# Mutating a nanobody against a PAS domain-containing protein

The target was a PAS domain-containing protein from Sphingobacteriaceae.

Target sequence: MSDEKRNTDDHVVSKDIELLKKAMDASISGIIITDNNQPDNPIIYCNAAFEQIAGYSRAEIIGHNCRFLQKDDRNQPARAQLRQDIAAGKNSVIEIRNYRKDGTLFWNELNVSPIRNNSGGVDYFIGVRMT

Starting nanobody, numbered sequentially along the chain: EVQLLESGGGLVQPGGSLRLSCAASGRTLSFYAMAWFRQAPGKERELVSEIYYNGRPFYADSVKGRFTISRDNSKNTLYLQMNSLKPEDTAVYYCNAESNGAGNASDYWGQGTLVTVSS

Backbone model:
């Protein structure tokens, strides 16, 4: 491969990535991605809609497991279902009580889906708030 | 397997301080979100404080500014420094280690340590 072709391919890939980020930020649904290859499956991406719904900045969100949105409300049945589905690497559709940074309750109807590598292992999960 | 053993509870006067410890064996704590919960008589167990993989803490509003969670990975131990204790802080305090991912979901609890704040 010539250096010119490789440089052109890198530029095209960078534009595609930028478009995808803009498309995610255009969504009215909150979107997160977690990294299952890191301990405790932390959030590595959130879109603008998620920041607006949760009331946290991106810097406050990245690096946390999603459970922080439940604050001290840890005795709801949806938590157990989500944990079980995530542990099994399955798609999960649940409705769970979450709390904004200011403490106000919101119901989060969440669709969580695994993103698999070529070997069938789970690398990531995507969580989409359903409206 | 992970085993969690809390210590450092006891009787203390209002305004006093205690430091709770949670020693872990079996695996390093760096793979888990670590938390302190408490349960007062007749009440549900409630979250007190949590520390995530990246070191960020969370505190329940009732303890914020008075309690400090920390972790010493070299000793595989979680701590809770409790200052300005109030009678309302009287409870059994539990250590929790949680992981929530495919292939390694887990939820471990210690046996608890009693904290009594009374004059």
């Amino acid at each position: 491969m010539s250096d010119e072709k490789r440089n052109t391919d890198d530029h095209v890939v960078s534009k595609d990535i930028e478009l995808l980020k803009k498309a995610m930020d255009a969504s009215i649904s909150g979107i997160i991605i977690t990294d299952n290859n890191q301990p405790d499956n932390p959030i590595i991406y959130c879109n603008a809609a998620f920041e607006q719904i949760a009331g946290y900045s991106r810097a406050e969100i990245i690096g946390h497991n999603c459970r922080f949105l439940q604050k001290d409300d840890r005795n709801q049945p949806a938590r157990a279902q989500l944990r079980q589905d995530i542990a099994a690497g399955k798609n999960s559709v649940i409705e769970i009580r979450n709390y904004r940074k200011d403490g106000t309750l919101f119901w989060n109807e969440l669709n969580v889906s695994p993103i698999r590598n070529n070997s069938g292992g789970v690398d990531y999960f995507i969580g989409v708030r359903m409206t | 397997e992970v085993q969690l053993l809390e210590s450092g509870g006891g009787l203390v006067q209002p305004g006093g301080s205690l430091r709770l410890s949670c020693a872990a064996s079996g695996r390093t704590l760096s793979f888990y979100a670590m938390a302190w919960f408490r349960q007062a008589p007749g009440k549900e167990r409630e979250l007190v404080s949590e520390i995530y993989y990246n070191g960020r803490p969370f505190y329940a509003d009732s303890v914020k500014g008075r309690f400090t969670i920390s972790r010493d990975n070299s000793k595989n131990t979680l701590y809770l420094q409790m200052n300005s204790l109030k009678p309302e802080d009287t409870a059994v305090y539990y250590c929790n280690a949680e992981s929530n991912g495919a292939g390694n979901a887990s939820d471990y609890w210690g046996q608890g340590t009693l904290v009594t704040v009374s004059s």

All structures and binding outcomes here were computed, not measured.

## 1. E50D + R56E + A102T

In the starting design, the first reference, binder Glu50 paired with target Arg74, Arg56 hydrogen-bonded to target Glu60 and His64, and Ala102 touched target Val122 and Phe125. With these mutations, the binder ranked far below the reference in predicted binding. No reliable pose emerged, and no single mutation could be blamed.

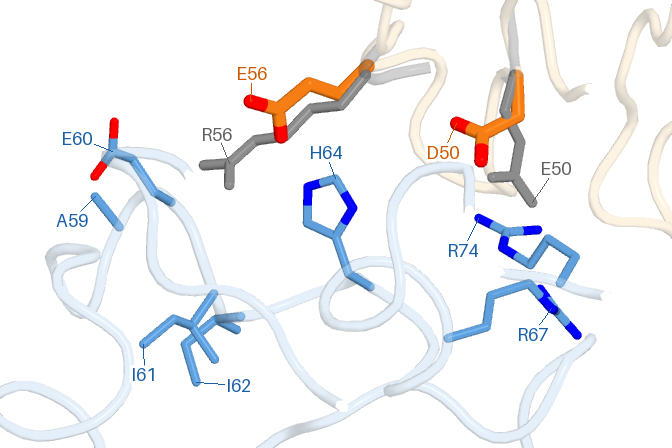
R56E and E50D on the reference pose (old side chains gray, new orange), with target residues including Glu60, His64 and Arg74 in blue. These views use one predicted model apiece and draw its polar contacts as dashes; the text follows the consensus of the predictions, so the two can differ.

## 2. R56K + D107V

Binder Arg56 engaged target Glu60 and His64, while Asp107 lay against target Arg83. Introducing the pair was predicted to weaken binding sharply. The mutant could not be placed confidently; removing a carboxylate beside an arginine may have contributed.

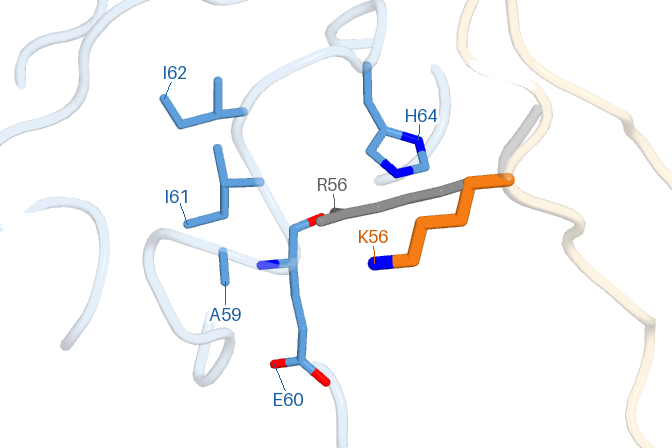
R56K on the reference pose, near target Glu60 and His64.

## 3. F31L + E98N

Binder Phe31 rested on target Pro39, and Glu98 formed salt bridges with target Arg67, Arg79 and Arg83. The computed verdict was strongly unfavorable. The pose was uncertain, but neutral asparagine would be a poor counterweight to that concentrated positive charge.

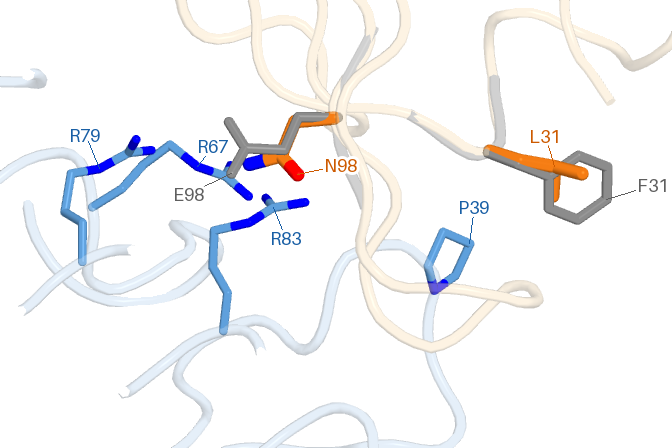
E98N and F31L on the reference pose, with target Pro39, Arg67, Arg79 and Arg83.

## 4. S30V + S99A + D107G

Binder Ser30 grazed target Pro39, Ser99 grazed target Asp40, Arg67 and Arg83, and Asp107 leaned on that last arginine. Once the binder took on these mutations, its modelled engagement was severely impaired. No dependable pose remained, possibly because position 107 again lost its charge.

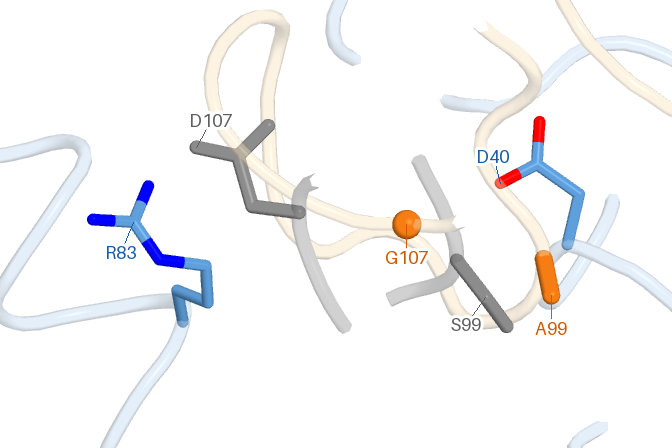
S99A and D107G beside target Asp40 and Arg83.

## 5. A33R + R56W + E98Q

Binder Ala33 lightly touched target Asp40 and Arg67, Arg56 held target Glu60 and His64, and Glu98 bridged the target's arginine cluster. Carrying these mutations, the binder was predicted to bind far worse than the reference. Its placement was unresolved, though removing an acid while adding an arginine plausibly created repulsion near the cluster.

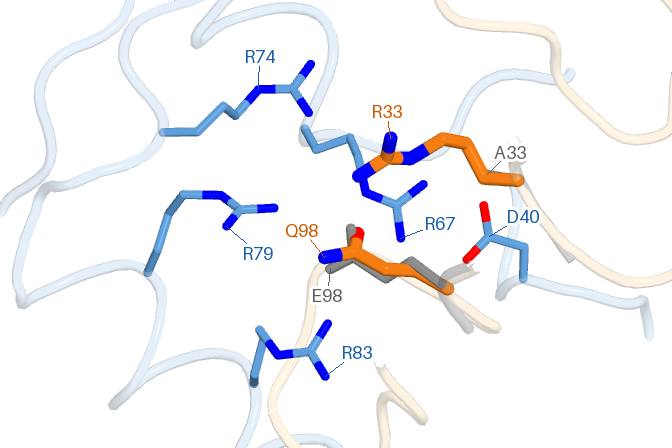
E98Q and A33R on the reference pose, near target Asp40, Arg67, Arg79 and Arg83.

## 6. D107Y

Binder Asp107, in CDR3, sat against target Arg83. With D107Y, predicted binding fell far below the reference, and no convincing pose was found. This lone mutation showed the position's sensitivity, probably because a bulky, neutral ring could not replace an acid beside the arginines.

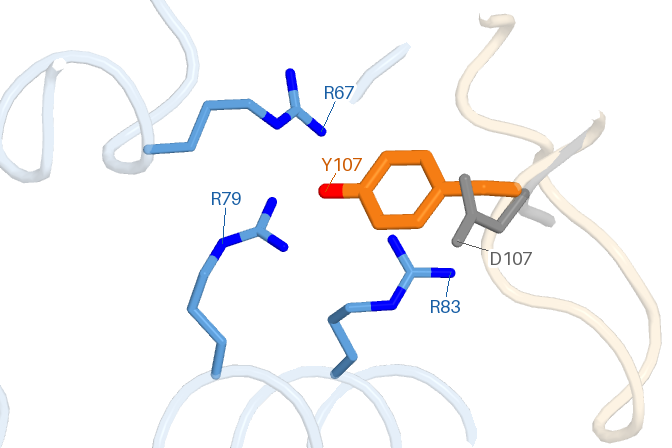
D107Y on the reference pose, with target Arg67, Arg79 and Arg83.

## 7. G101N

Binder Gly101, in CDR3, only brushed target Asn36, Asn41, Ile86 and Ala87. Introducing G101N was predicted to improve binding, and the mutant became the reference. Asn101 hydrogen-bonded to the backbone of target Asn36, Gln38 and Asp40 and nestled against Asp40 and Asn41. Its amide apparently anchored this loop, outweighing a lost backbone bond from binder Asn100 to target Asn41.

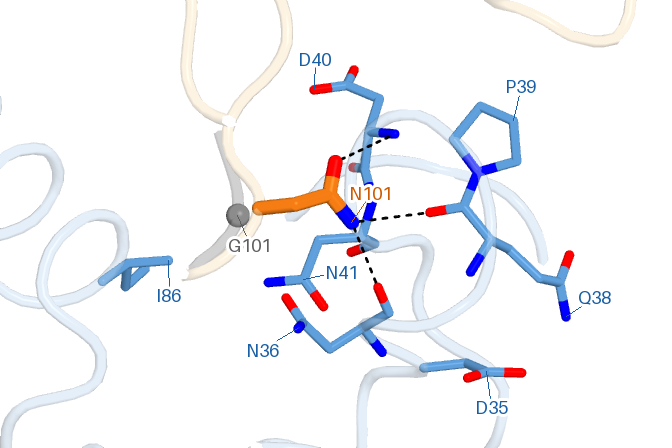
G101N with target Asn36, Gln38, Asp40 and Asn41.

## 8. N54H + E98D + G103D

Binder Asn54 skimmed target Gly63, Glu98 bridged the target arginines, and Gly103 bonded backbone to backbone with target Ala87. The predicted verdict was heavily unfavorable, with no trustworthy pose. A shorter acid at 98 or lost glycine flexibility at 103 could have been responsible.

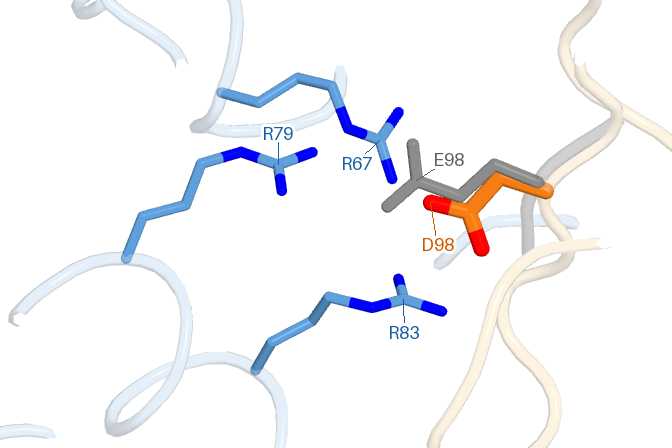
E98D on the reference pose, facing target Arg67, Arg79 and Arg83.

## 9. Y53W + F58E + A102V

In CDR2, binder Tyr53 touched target Pro39 and Phe58 touched target Lys71; in CDR3, Ala102 met target Val122 and Phe125. With these changes taken on, predicted engagement was enhanced, and all three were carried forward.

Trp53 stayed on target Pro39, Glu58 hydrogen-bonded to target His64, and Val102 added packing against target Asn36 and Gly89. Elsewhere, binder Phe37 gained contact with target Arg74, while Arg56 lost its bond to target Glu60. Fuller packing and the new polar contact may both have helped.

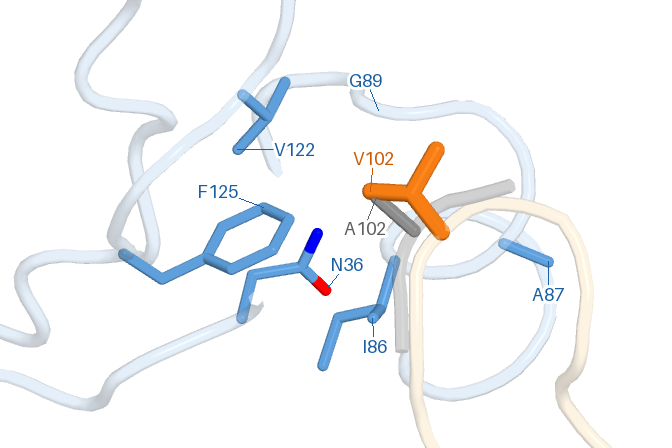
A102V among target Asn36, Gly89, Val122 and Phe125.

## 10. R56I + N100L + V102I

Binder Arg56 bonded to the backbone of target Ile62, Asn100 touched target Ile86, and Val102 occupied the patch around target Phe125. Carrying these mutations, the binder was expected to bind like the reference, which was retained.

Ile56 made no lasting contact, Leu100 lay against target Arg83 and Ile86, and Ile102 kept valine's partners. Binder Glu98 lost its bridge to target Arg83. Arg56 seemed dispensable here, unless the other mutations compensated.

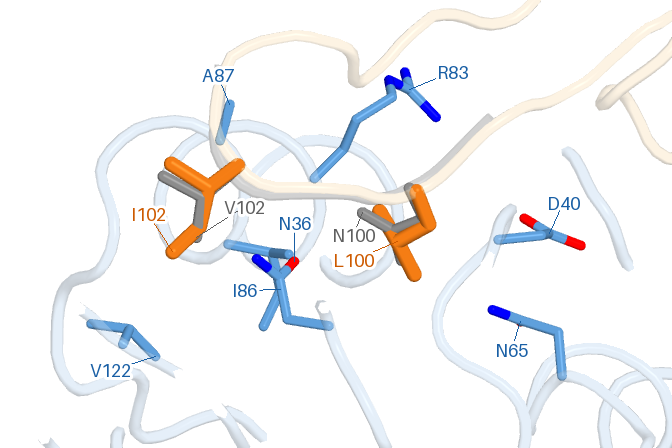
V102I and N100L near target Asn36, Arg83, Ile86 and Val122.

## 11. E98D

Binder Glu98 paired with target Arg67, Arg79 and Arg83. For E98D alone, the computed verdict was strongly unfavorable. Asp98 kept those salt bridges, but binder Val102 lost target Gly89 and binder Ala105 lost target Ala87. The shorter acid may have reached its partners by shifting CDR3 at the expense of packing.

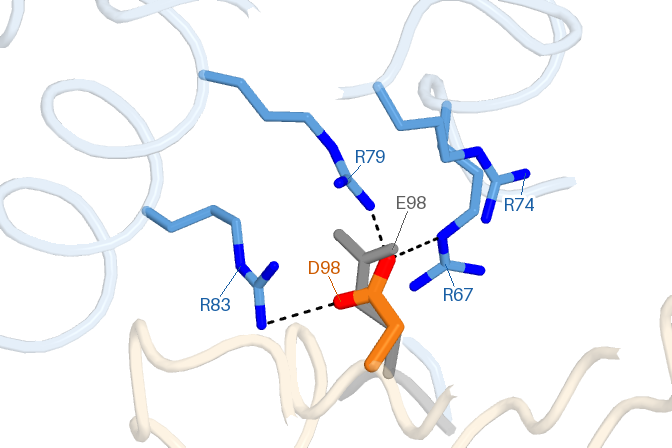
E98D with target Arg67, Arg74, Arg79 and Arg83.

## 12. F31W + A105F + S106M

Binder Phe31 rested on target Pro39, Ala105 met target Arg83 and Ala87, and Ser106 grazed that arginine. When the binder took on these larger residues, predicted engagement was impaired. Trp31 and Phe105 kept the same partners, Met106 found no stable one, and binder Phe37 lost target Arg74. The added bulk apparently bought nothing.

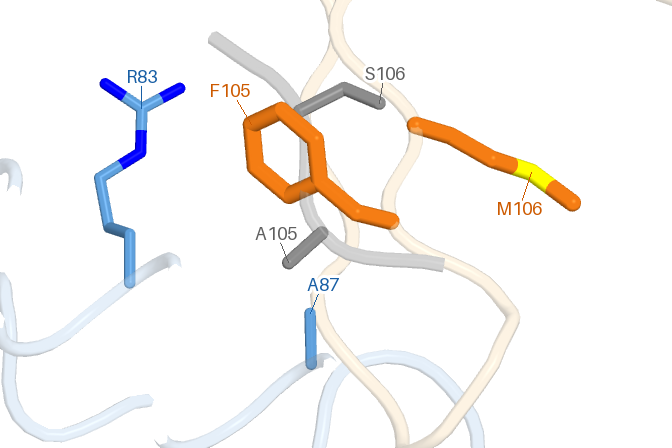
A105F and S106M beside target Arg83 and Ala87.

## 13. Y52W + E98D

Binder Tyr52 leaned on target His64, and Glu98 bridged the target arginines. Carrying both mutations, the binder was predicted to bind far worse than the reference and had no reliable pose. E98D had been damaging alone on this background, so the tryptophan's effect remained unclear.

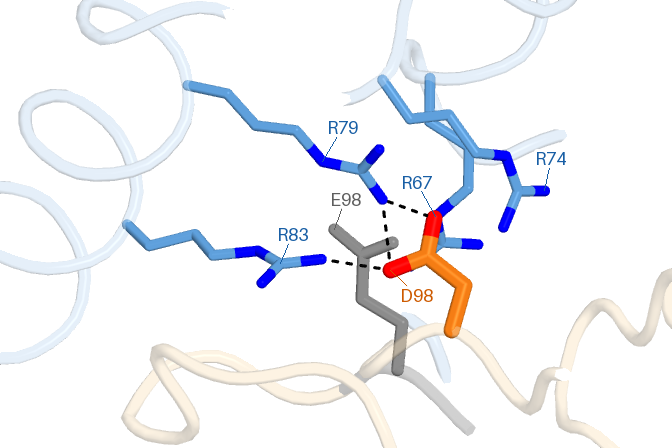
E98D near target Arg67, Arg74, Arg79 and Arg83.

## 14. E98D + D107E

Binder Glu98 and Asp107 both paired with target Arg79 and Arg83, and Glu98 also reached target Arg67. With the acids swapped, the binder ranked above the reference in predicted binding and replaced it.

The salt bridges persisted, and the backbones of binder Ser99 and Ser106 gained hydrogen bonds to target Arg83. Only D107E separated this mutant from mutant 11, suggesting that a longer acid at 107 let the loop accommodate a shorter one at 98.

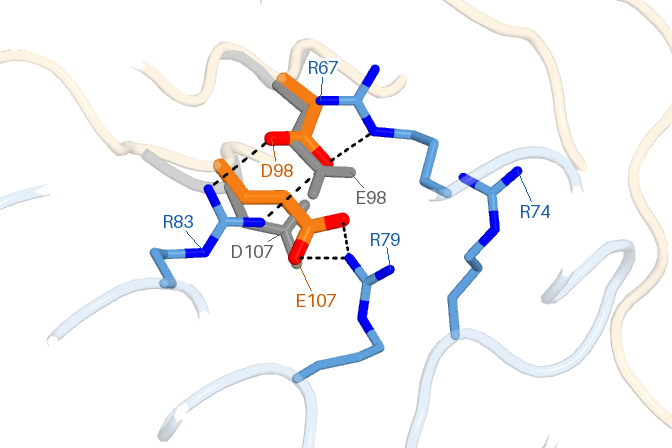
E98D and D107E with target Arg67, Arg74, Arg79 and Arg83.

## 15. F31Y + A33G + S106F

Binder Phe31 lay on target Pro39, Ala33 brushed target Asp40 and Arg67, and the Ser106 backbone bonded to target Arg83. Introducing these mutations was predicted to weaken binding greatly. Tyr31 and Phe106 scarcely reached their partners, Gly33 had no consistent contact, and binder Ser99 and Arg56 lost bonds to target Arg83 and Ile62, respectively. Several loops seemed to loosen together.

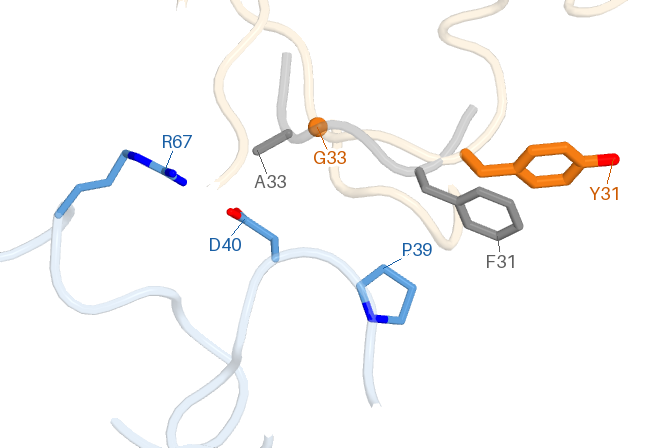
F31Y and A33G near target Pro39, Asp40 and Arg67.

## 16. Y52T + N100L

Binder Tyr52 touched target His64, while Asn100 touched target Ile86 and bonded through its backbone to target Asp40 and Asn41. The predicted verdict was favorable, and both mutations were kept.

Leu100 preserved those backbone bonds and lay against target Arg83. Thr52 only skimmed target Gly63 and His64, and binder Ser106 lost its bond to target Arg83. These contacts did not clearly explain the gain, and neither mutation was tested alone.

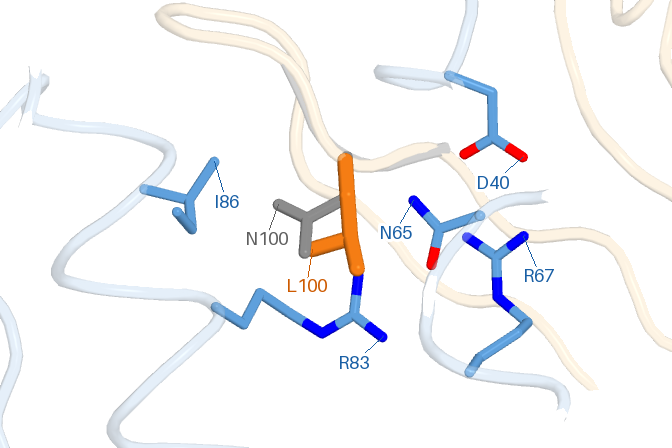
N100L with target Asp40, Arg83 and Ile86.

## The final design and what the target wanted

Mutant 16 was the best overall and ranked far above the start in predicted binding. It carried Y52T + Y53W + F58E + E98D + N100L + G101N + A102V + D107E.

Final sequence: EVQLLESGGGLVQPGGSLRLSCAASGRTLSFYAMAWFRQAPGKERELVSEITWNGRPEYADSVKGRFTISRDNSKNTLYLQMNSLKPEDTAVYYCNADSLNVGNASEYWGQGTLVTVSS

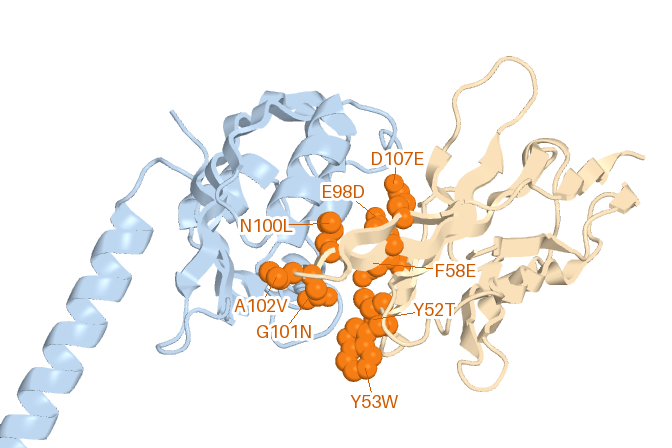
The final complex, with the target pale blue, the binder pale orange and side chains changed from the start as orange spheres.

The predictions favored acids at binder positions 98 and 107 facing target Arg67, Arg79 and Arg83, with Asp98 and Glu107 the best pairing tried. Between them, they favored an amide at 101 to bond with the target's backbone. The best design also had aliphatic residues at 100, against target Arg83, and at 102, against target Val122 and Phe125, although neither was tested separately.

Outside CDR3, the favored design placed aromatics at 31 and 53 on target Pro39, Phe37 and Glu50 on target Arg74, and Arg56 and Glu58 on target His64. The predictions disfavored every mutant that neutralized 98 or 107, or that shortened 98 without lengthening 107. Combinations that replaced Phe31 and enlarged Ser106 also fared poorly.